Side-chain changes in a nanobody directed at an Aneurinibacillus Toprim domain

The target is a Toprim domain-containing protein from Aneurinibacillus, and the sequence used here may represent a single domain of it. The site lies mostly toward the C-terminal end of this sequence, across helices and adjoining loops.

Target sequence: MGKVIIVEGKTDKKRLEKVIAEPVEIICTHGTLSTGKLEDIYHRTGDCDVYIFVDEDASGKKLRSQLKHEFPNAYHLYTRRSYTEIARTPYEYLMKILRDAHIEVNEAVIL

Starting nanobody sequence: QVQLVESGGGLVQTGDSLRLSCAASGRTISDYAMGWFRQAPGKERELVAAISLSGAYTYYADFAKGRFTISRDNAKNMLYLRMSSLKPEDTAVYYCAAVDPTGIIRDEDNVDYWGQGTQVTVSS

Modelled complex:
């Protein structure tokens, strides 16, 4: 079964792609969820395991709430509140978050 | 701001061991990846070893593997480099570095703070 991670932006996607060591599709929402964007995301997720990984700021929390309604069986990934954003999260913590969710990571690439 | 002060350098003989220390002040090093770099006369500065935030991951340059050990003590705000089986080619100024943990620790461009350096001289 495939894996899909939904993130807010391209910076988040690039950071996760650097450390992930298995096939994972990463979809950027790029802001507000329209009906068209939501239909596109549904099409791309299919029967995959879905992971929601957005920032812990106001916009990220709103987006997570919207995605939770649309994907009630999705897994939720969180960074620490002290970091707030995926962009500000140390790679070591990103790898821990992913590993705890059983997503393969390659620690050699951050050293 | 973080200030880094290296100590423990000096003149030693081939085969000797030496322990370098780096005392940090201003901020805790628990928020940084850490590294040791060295620069020999007429050469570019090069990575010796790096250690992650928690200490769970370490990297060593090929010349350091099996001879050098990097470690950190976040409670004491200290970084260490234990060097054994020292050779004349290890002669260099050794620098403590605090590295932005959102970047690659091996990349000198991600170093936020440098120490002043401590001289290690290994005689034959």
């Amino acid at each position: 079964m495939g894996k899909v991670i939904i993130v807010e932006g391209k910076t988040d996607k690039k950071r996760l792609e650097k450390v992930i060591a298995e096939p994972v599709e990463i979809i950027c929402t790029h802001g507000t969820l329209s009906t068209g964007k939501l239909e596109d995301i549904y099409h791309r997720t299919g029967d995959c395991d879905v992971y929601i990984f957005v920032d812990e700021d106001a916009s990220g929390k709103k987006l997570r709430s919207q995605l939770k309604h649309e994907f009630p069986n999705a897994y939720h990934l969180y960074t620490r509140r002290s970091y707030t954003e995926i962009a500000r999260t140390p790679y070591e913590y990103l790898m821990k978050i992913l590993r705890d969710a059983h997503i393969e990571v390659n620690e050699a690439v951050i050293l | 701001q973080v200030q880094l002060v290296e100590s423990g350098g000096g003149l030693v003989q081939t085969g000797d061991s030496l322990r370098l220390s780096c005392a940090a002040s201003g901020r805790t090093i628990s928020d940084y990846a850490m590294g040791w770099f060295r620069q020999a006369p007429g050469k570019e500065r090069e990575l010796v070893a790096a250690i992650s935030l928690s200490g769970a991951y370490t990297y060593y340059a090929d010349f350091a593997k099996g001879r050098f050990t990097i470690s950190r003590d976040n409670a004491k705000n200290m970084l260490y480099l234990r060097m054994s089986s020292l050779k004349p080619e290890d002669t260099a100024v050794y620098y403590c570095a605090a590295v932005d943990p959102t970047g690659i620790i091996r990349d000198e461009d991600n170093v936020d703070y440098w120490g002043q350096g401590t001289q290690v001289t290994v005689s034959s």

Residues are numbered sequentially along each chain, without an antibody numbering scheme. All structures and binding outcomes described here come from computation, and none has been measured.

The starting binder uses CDR2 to meet the target's E92 and its neighbours, while CDR3 reaches the target's R15, the stretch from R88 to Y91, and the terminal I110 and L111. Each mutant is compared with the parent sequence, meaning the best design up to that point.

The first mutant, S52Y/S54D/Y59I, alters CDR2, where both serines hydrogen-bond to the target's E92 and Y59 rests against its L111. In the model, these changes appear to compromise binding severely. No reliable pose emerges. Crowding at 52 or an acid beside E92 could be responsible, but the changes cannot be separated.

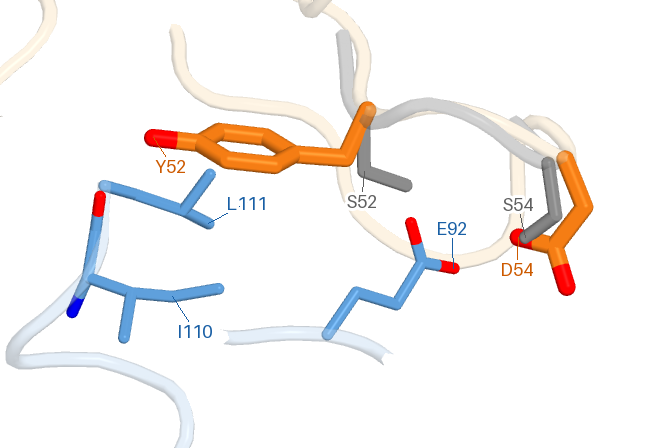
S52Y and S54D, laid onto the parent's pose near target E92, I110 and L111, with old side chains gray, new ones orange and target residues blue. Dashes in these pictures mark polar contacts in a single prediction; a bond that most other predictions lack is treated as absent in the text.

Y57H/T58Q replaces a tyrosine that lies against the target's E92, M95, E107 and L111 and hydrogen-bonds to its R99, along with a threonine that only grazes L111. This binder is predicted to engage the target less tightly than the parent does. Its placement is uncertain. The smaller, more polar histidine may cover the patch poorly, although Q58 could also contribute.

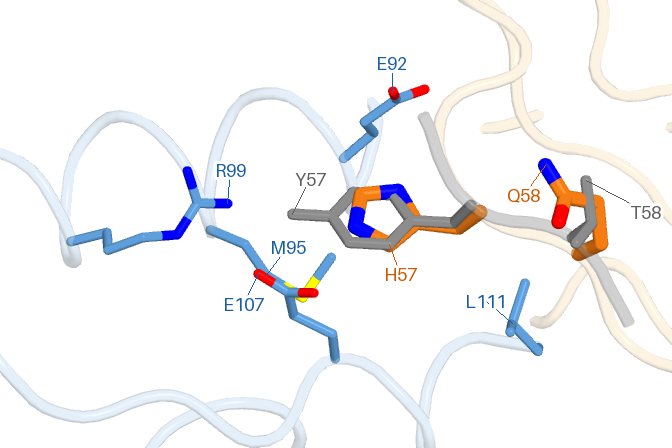
Y57H/T58Q with target E92, M95, R99, E107 and L111.

P101E changes a CDR3 proline that sits against the target's P90 and shares a backbone hydrogen bond with its Y91. Introduced alone, it gives a much lower predicted affinity. The model finds no convincing pose, perhaps because this version of the loop relies on the proline's rigidity.

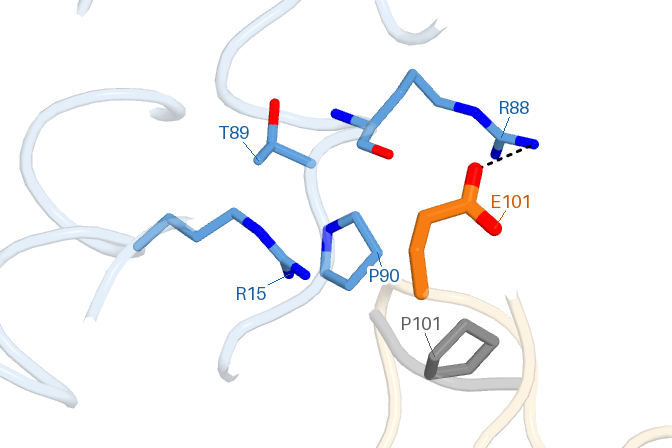
P101E with target R15, R88, T89 and P90.

I105F alters the CDR3 residue that pairs its backbone with the target's I110 and leans on L111. If the binder takes on this change, its engagement is expected to be impaired. The complex is no longer modelled with confidence, and the ring may be too bulky to let the two backbones meet.

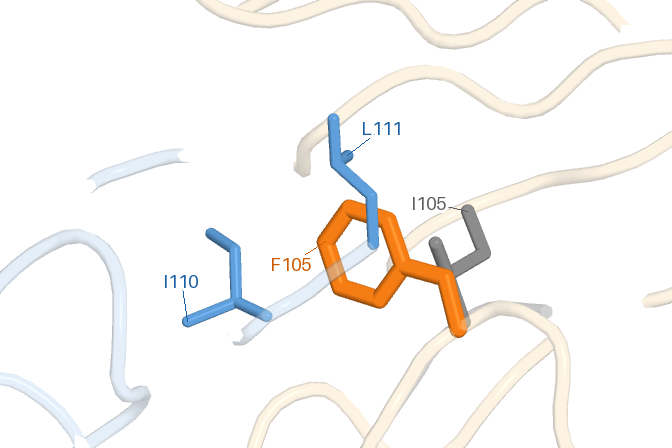
I105F beside target I110 and L111.

S54R replaces a serine that bonds to the target's E92 through both backbone and side chain. After this change, the binder is predicted to show a large loss in affinity. No dependable pose is found. Arginine might seem a natural partner for glutamate, but the target's R80 is also close and may repel it.

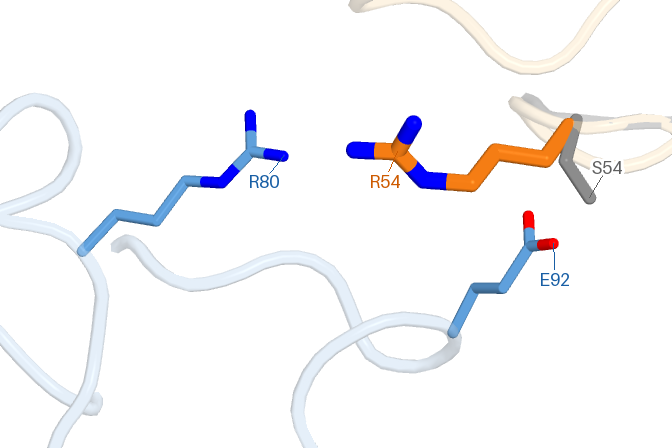
S54R with target R80 and E92.

V99I/P101E/I104P changes CDR3. The binder's V99 has no lasting target contact, P101 meets the target's P90 and Y91, and I104 lies against its K18 and I110. The combination appears to boost predicted binding and becomes the parent sequence. I99 stays out of contact, and P104 only brushes the target. E101 keeps the proline's contacts and adds a hydrogen bond to the backbone of E92, despite their like charges. Elsewhere, the binder's D31 gains the target's Y83, Y57 shifts from L111 to I110, and R106 loses a hydrogen bond to L111. Since P101E alone was unfavourable, its effect depends on its companions; possibly P104 restores stiffness to the loop.

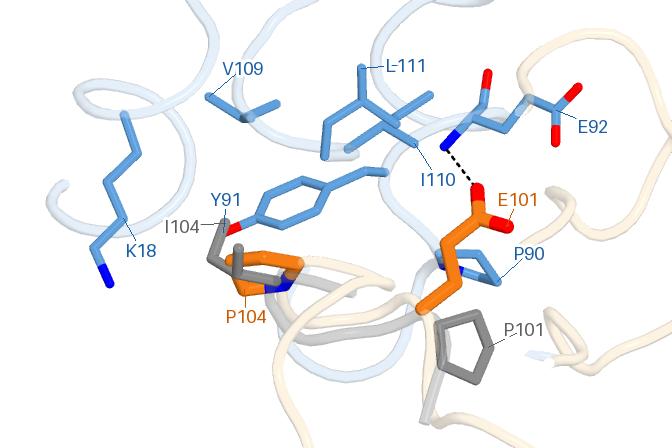
P101E and I104P with target K18, P90, Y91, E92, V109, I110 and L111.

T102D replaces a CDR3 threonine whose backbone bonds to the target's R15 and which nestles against its R88. The resulting binder engages the target far less tightly than the parent in the prediction. It has no trustworthy pose. Two neighbouring arginines would seem to welcome an acid, so threonine's branched shape may matter more here than charge.

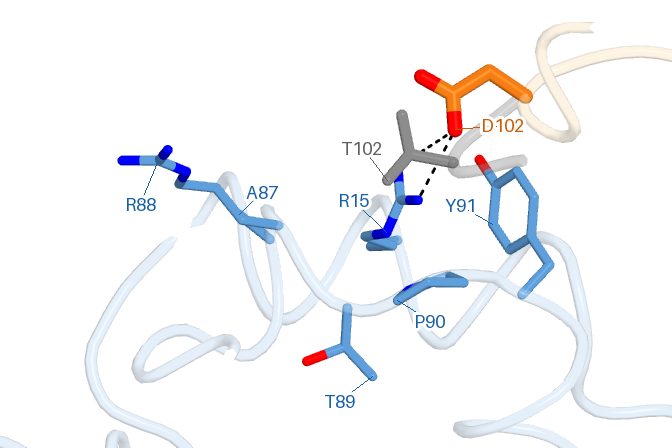
T102D with target R15, A87, R88, T89, P90 and Y91.

I105V shortens the isoleucine that pairs with the backbone of the target's I110 and now packs against both I110 and L111. The change gives a sharply reduced computed affinity. The model cannot place the binder reliably. With both a larger and a smaller hydrophobic residue disfavoured, this position probably requires a close fit.

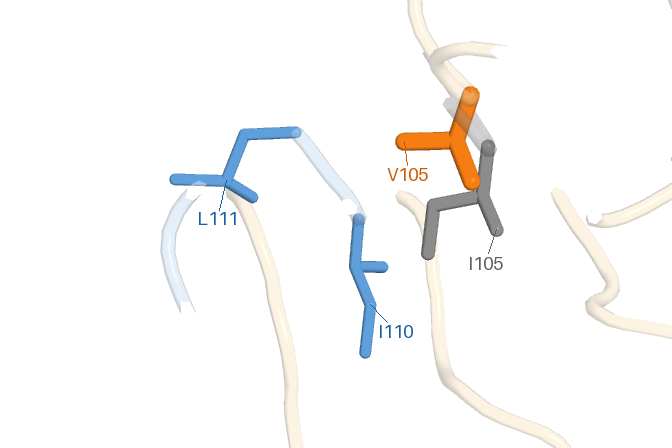
I105V beside target I110 and L111.

S54Y returns to the serine that bonds to the target's E92 through backbone and side chain. If the binder takes on tyrosine here, its engagement is predicted to be enhanced, and the change is carried forward. Y54 retains the backbone bond and lays its ring against the target's E92 and Y93. The binder's A56 also gains a backbone bond to E92, and T102 a hydrogen bond to R88. A neutral ring seems to offer packing that outweighs the lost serine bond, so size alone is unlikely to explain the arginine result.

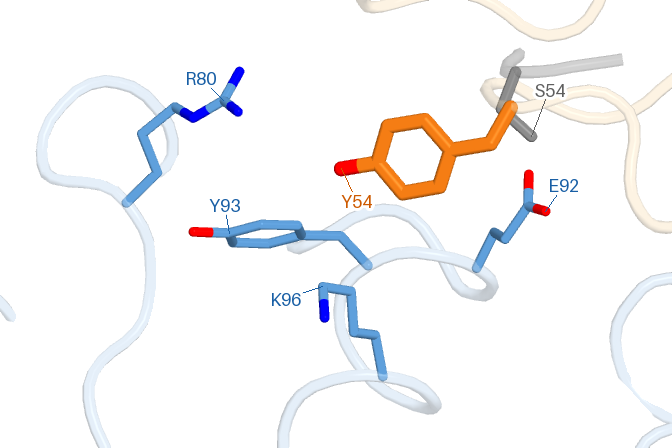
S54Y with target R80, E92, Y93 and K96.

In T58K/D100E/R106N, the original T58 is at the fringe of the target's L111, D100 forms a salt bridge with its R88, and R106 rests on L111. After these changes, the binder shows a steep loss in modelled affinity. No pose is well supported. A longer acid might misalign the salt bridge, and asparagine might not reach L111, but no single cause is isolated.

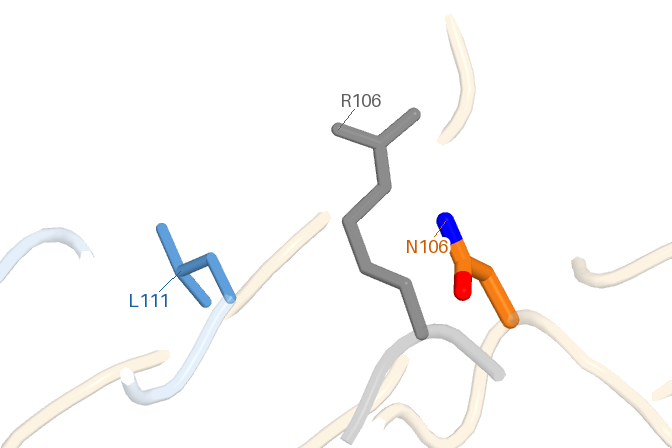
R106N, laid onto the parent's pose beside target L111.

D31V removes a CDR1 aspartate that forms a salt bridge with the target's R80 and both hydrogen-bonds to and packs against its Y83. The change appears to weaken predicted binding. V31 makes no persistent contact, presumably because it can supply neither the charge nor the hydrogen bond.

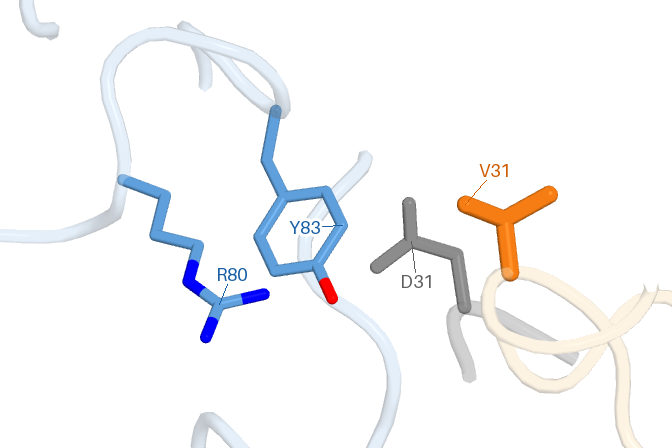
D31V with target R80 and Y83.

S52H changes the serine that hydrogen-bonds to the target's E92. The binder bearing it is expected to engage the target much less tightly than the parent. Its position cannot be assigned with confidence. Histidine can also donate a hydrogen bond, so lack of room is the likelier problem, consistent with the earlier mutant containing tyrosine here.

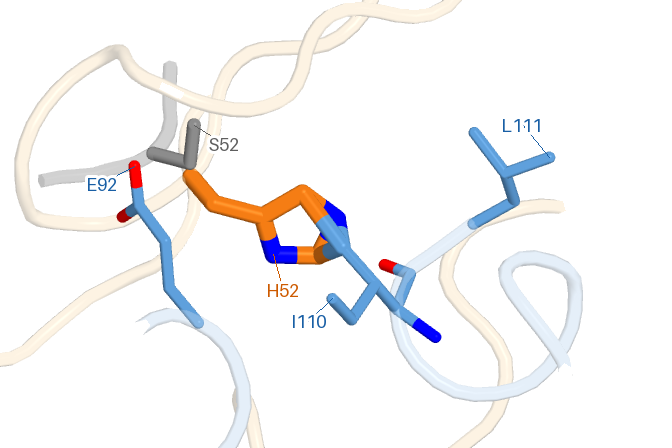
S52H with target E92, I110 and L111.

P104K replaces the proline that lightly touches the target's Y91, V109, I110 and L111. It gives a greatly diminished predicted affinity. K104 nevertheless packs against I110 and L111, and the binder's Y54 gains a bond to R80, while D31 loses its packing on Y83. These contacts do not explain so large a drop, which may instead reflect a looser CDR3.

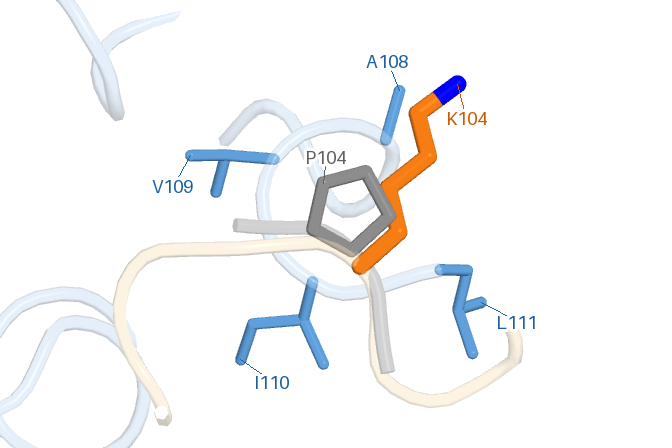
P104K with target A108, V109, I110 and L111, the old binder laid onto the new pose.

A56N/E101R alters both main loops. A56 bonds to the target's E92 through its backbone, while E101 lies against P90 and I110 and bonds to the backbones of Y91 and E92, close to the latter's negative charge. With this pair, engagement is predicted to be enhanced, and the mutant becomes the parent. N56 adds a side-chain bond to E92. R101 gives up the Y91 and E92 bonds, bonding instead to the backbone of the target's S82 and lying along Y83 and P90. The binder's Y54 takes over hydrogen bonding to R80 and Y83 as D31 loses those contacts. Both the extra bond and relief of charge repulsion could contribute.

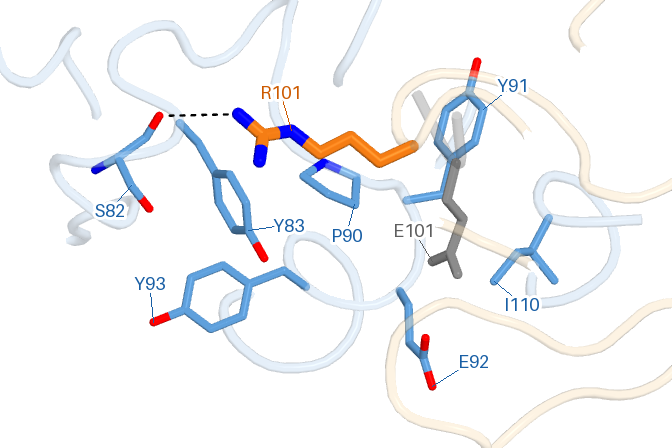
E101R with target S82, Y83, P90, Y91, E92, Y93 and I110.

G55D/R101L/I105V changes a glycine at the edge of the target's E92, the arginine spanning its S82, Y83 and P90, and the isoleucine against its I110 and L111. The binder then shows a major loss in computed affinity relative to the parent. No credible pose results. I105V was already very unfavourable alone, so little can be concluded about the other changes.

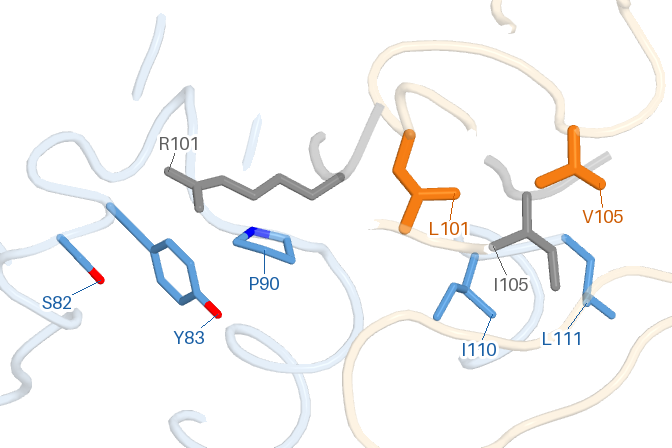
R101L and I105V, laid onto the parent's pose with target S82, Y83, P90, I110 and L111.

Y57F/Y59W alters two CDR2 tyrosines. Y57 covers the target's E92, M95, E107 and I110 and bonds to its R99, whereas Y59 now only skims L111. The pair appears roughly neutral for predicted binding, and the parent is retained. F57 keeps the packing without the R99 bond, and W59 remains peripheral. This suggests that the ring at 57 matters more than its hydroxyl.

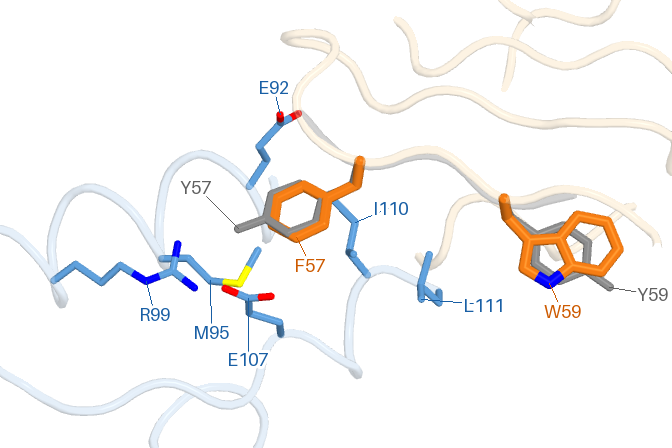
Y57F/Y59W with target E92, M95, R99, E107, I110 and L111.

The best design overall carries S54Y/A56N/V99I/P101R/I104P. It is predicted to bind far better than the starting nanobody, although its modelled interface is only moderately confident.

Best design sequence: QVQLVESGGGLVQTGDSLRLSCAASGRTISDYAMGWFRQAPGKERELVAAISLYGNYTYYADFAKGRFTISRDNAKNMLYLRMSSLKPEDTAVYYCAAIDRTGPIRDEDNVDYWGQGTQVTVSS

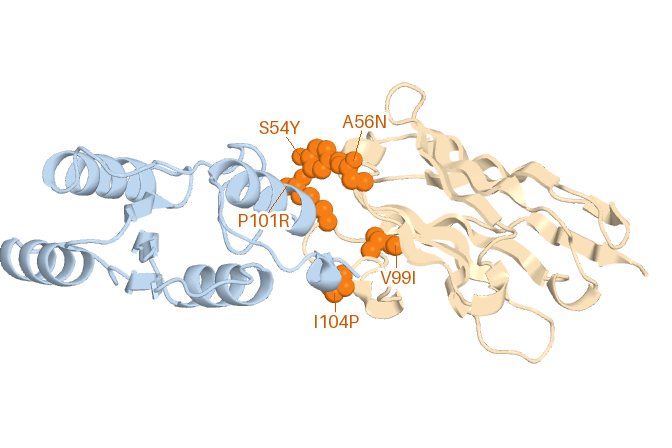
The whole final complex, with the target pale blue, the binder pale orange and side chains that differ from the start as orange spheres.

The predictions favour a binder that surrounds the target's E92 with hydrogen bonds from CDR2, using a small serine at 52, the backbone at 53, 54 and 56, and asparagine at 56. They favour neutral aromatic rings at 54, against the target's Y93, and at 57, across its M95, E107 and I110. In CDR3, the preferred set is arginine at 101 along the target's Y83 and P90, threonine at 102 by its R15 and R88, proline at 104, and isoleucine at 105 against its I110 and L111. They disfavour bulk at 52, arginine at 54, aspartate at 102, lysine at 104, either valine or phenylalanine at 105, and valine at 31 while the aspartate there engages R80. Several favoured residues arrived together, so they are best kept in combination.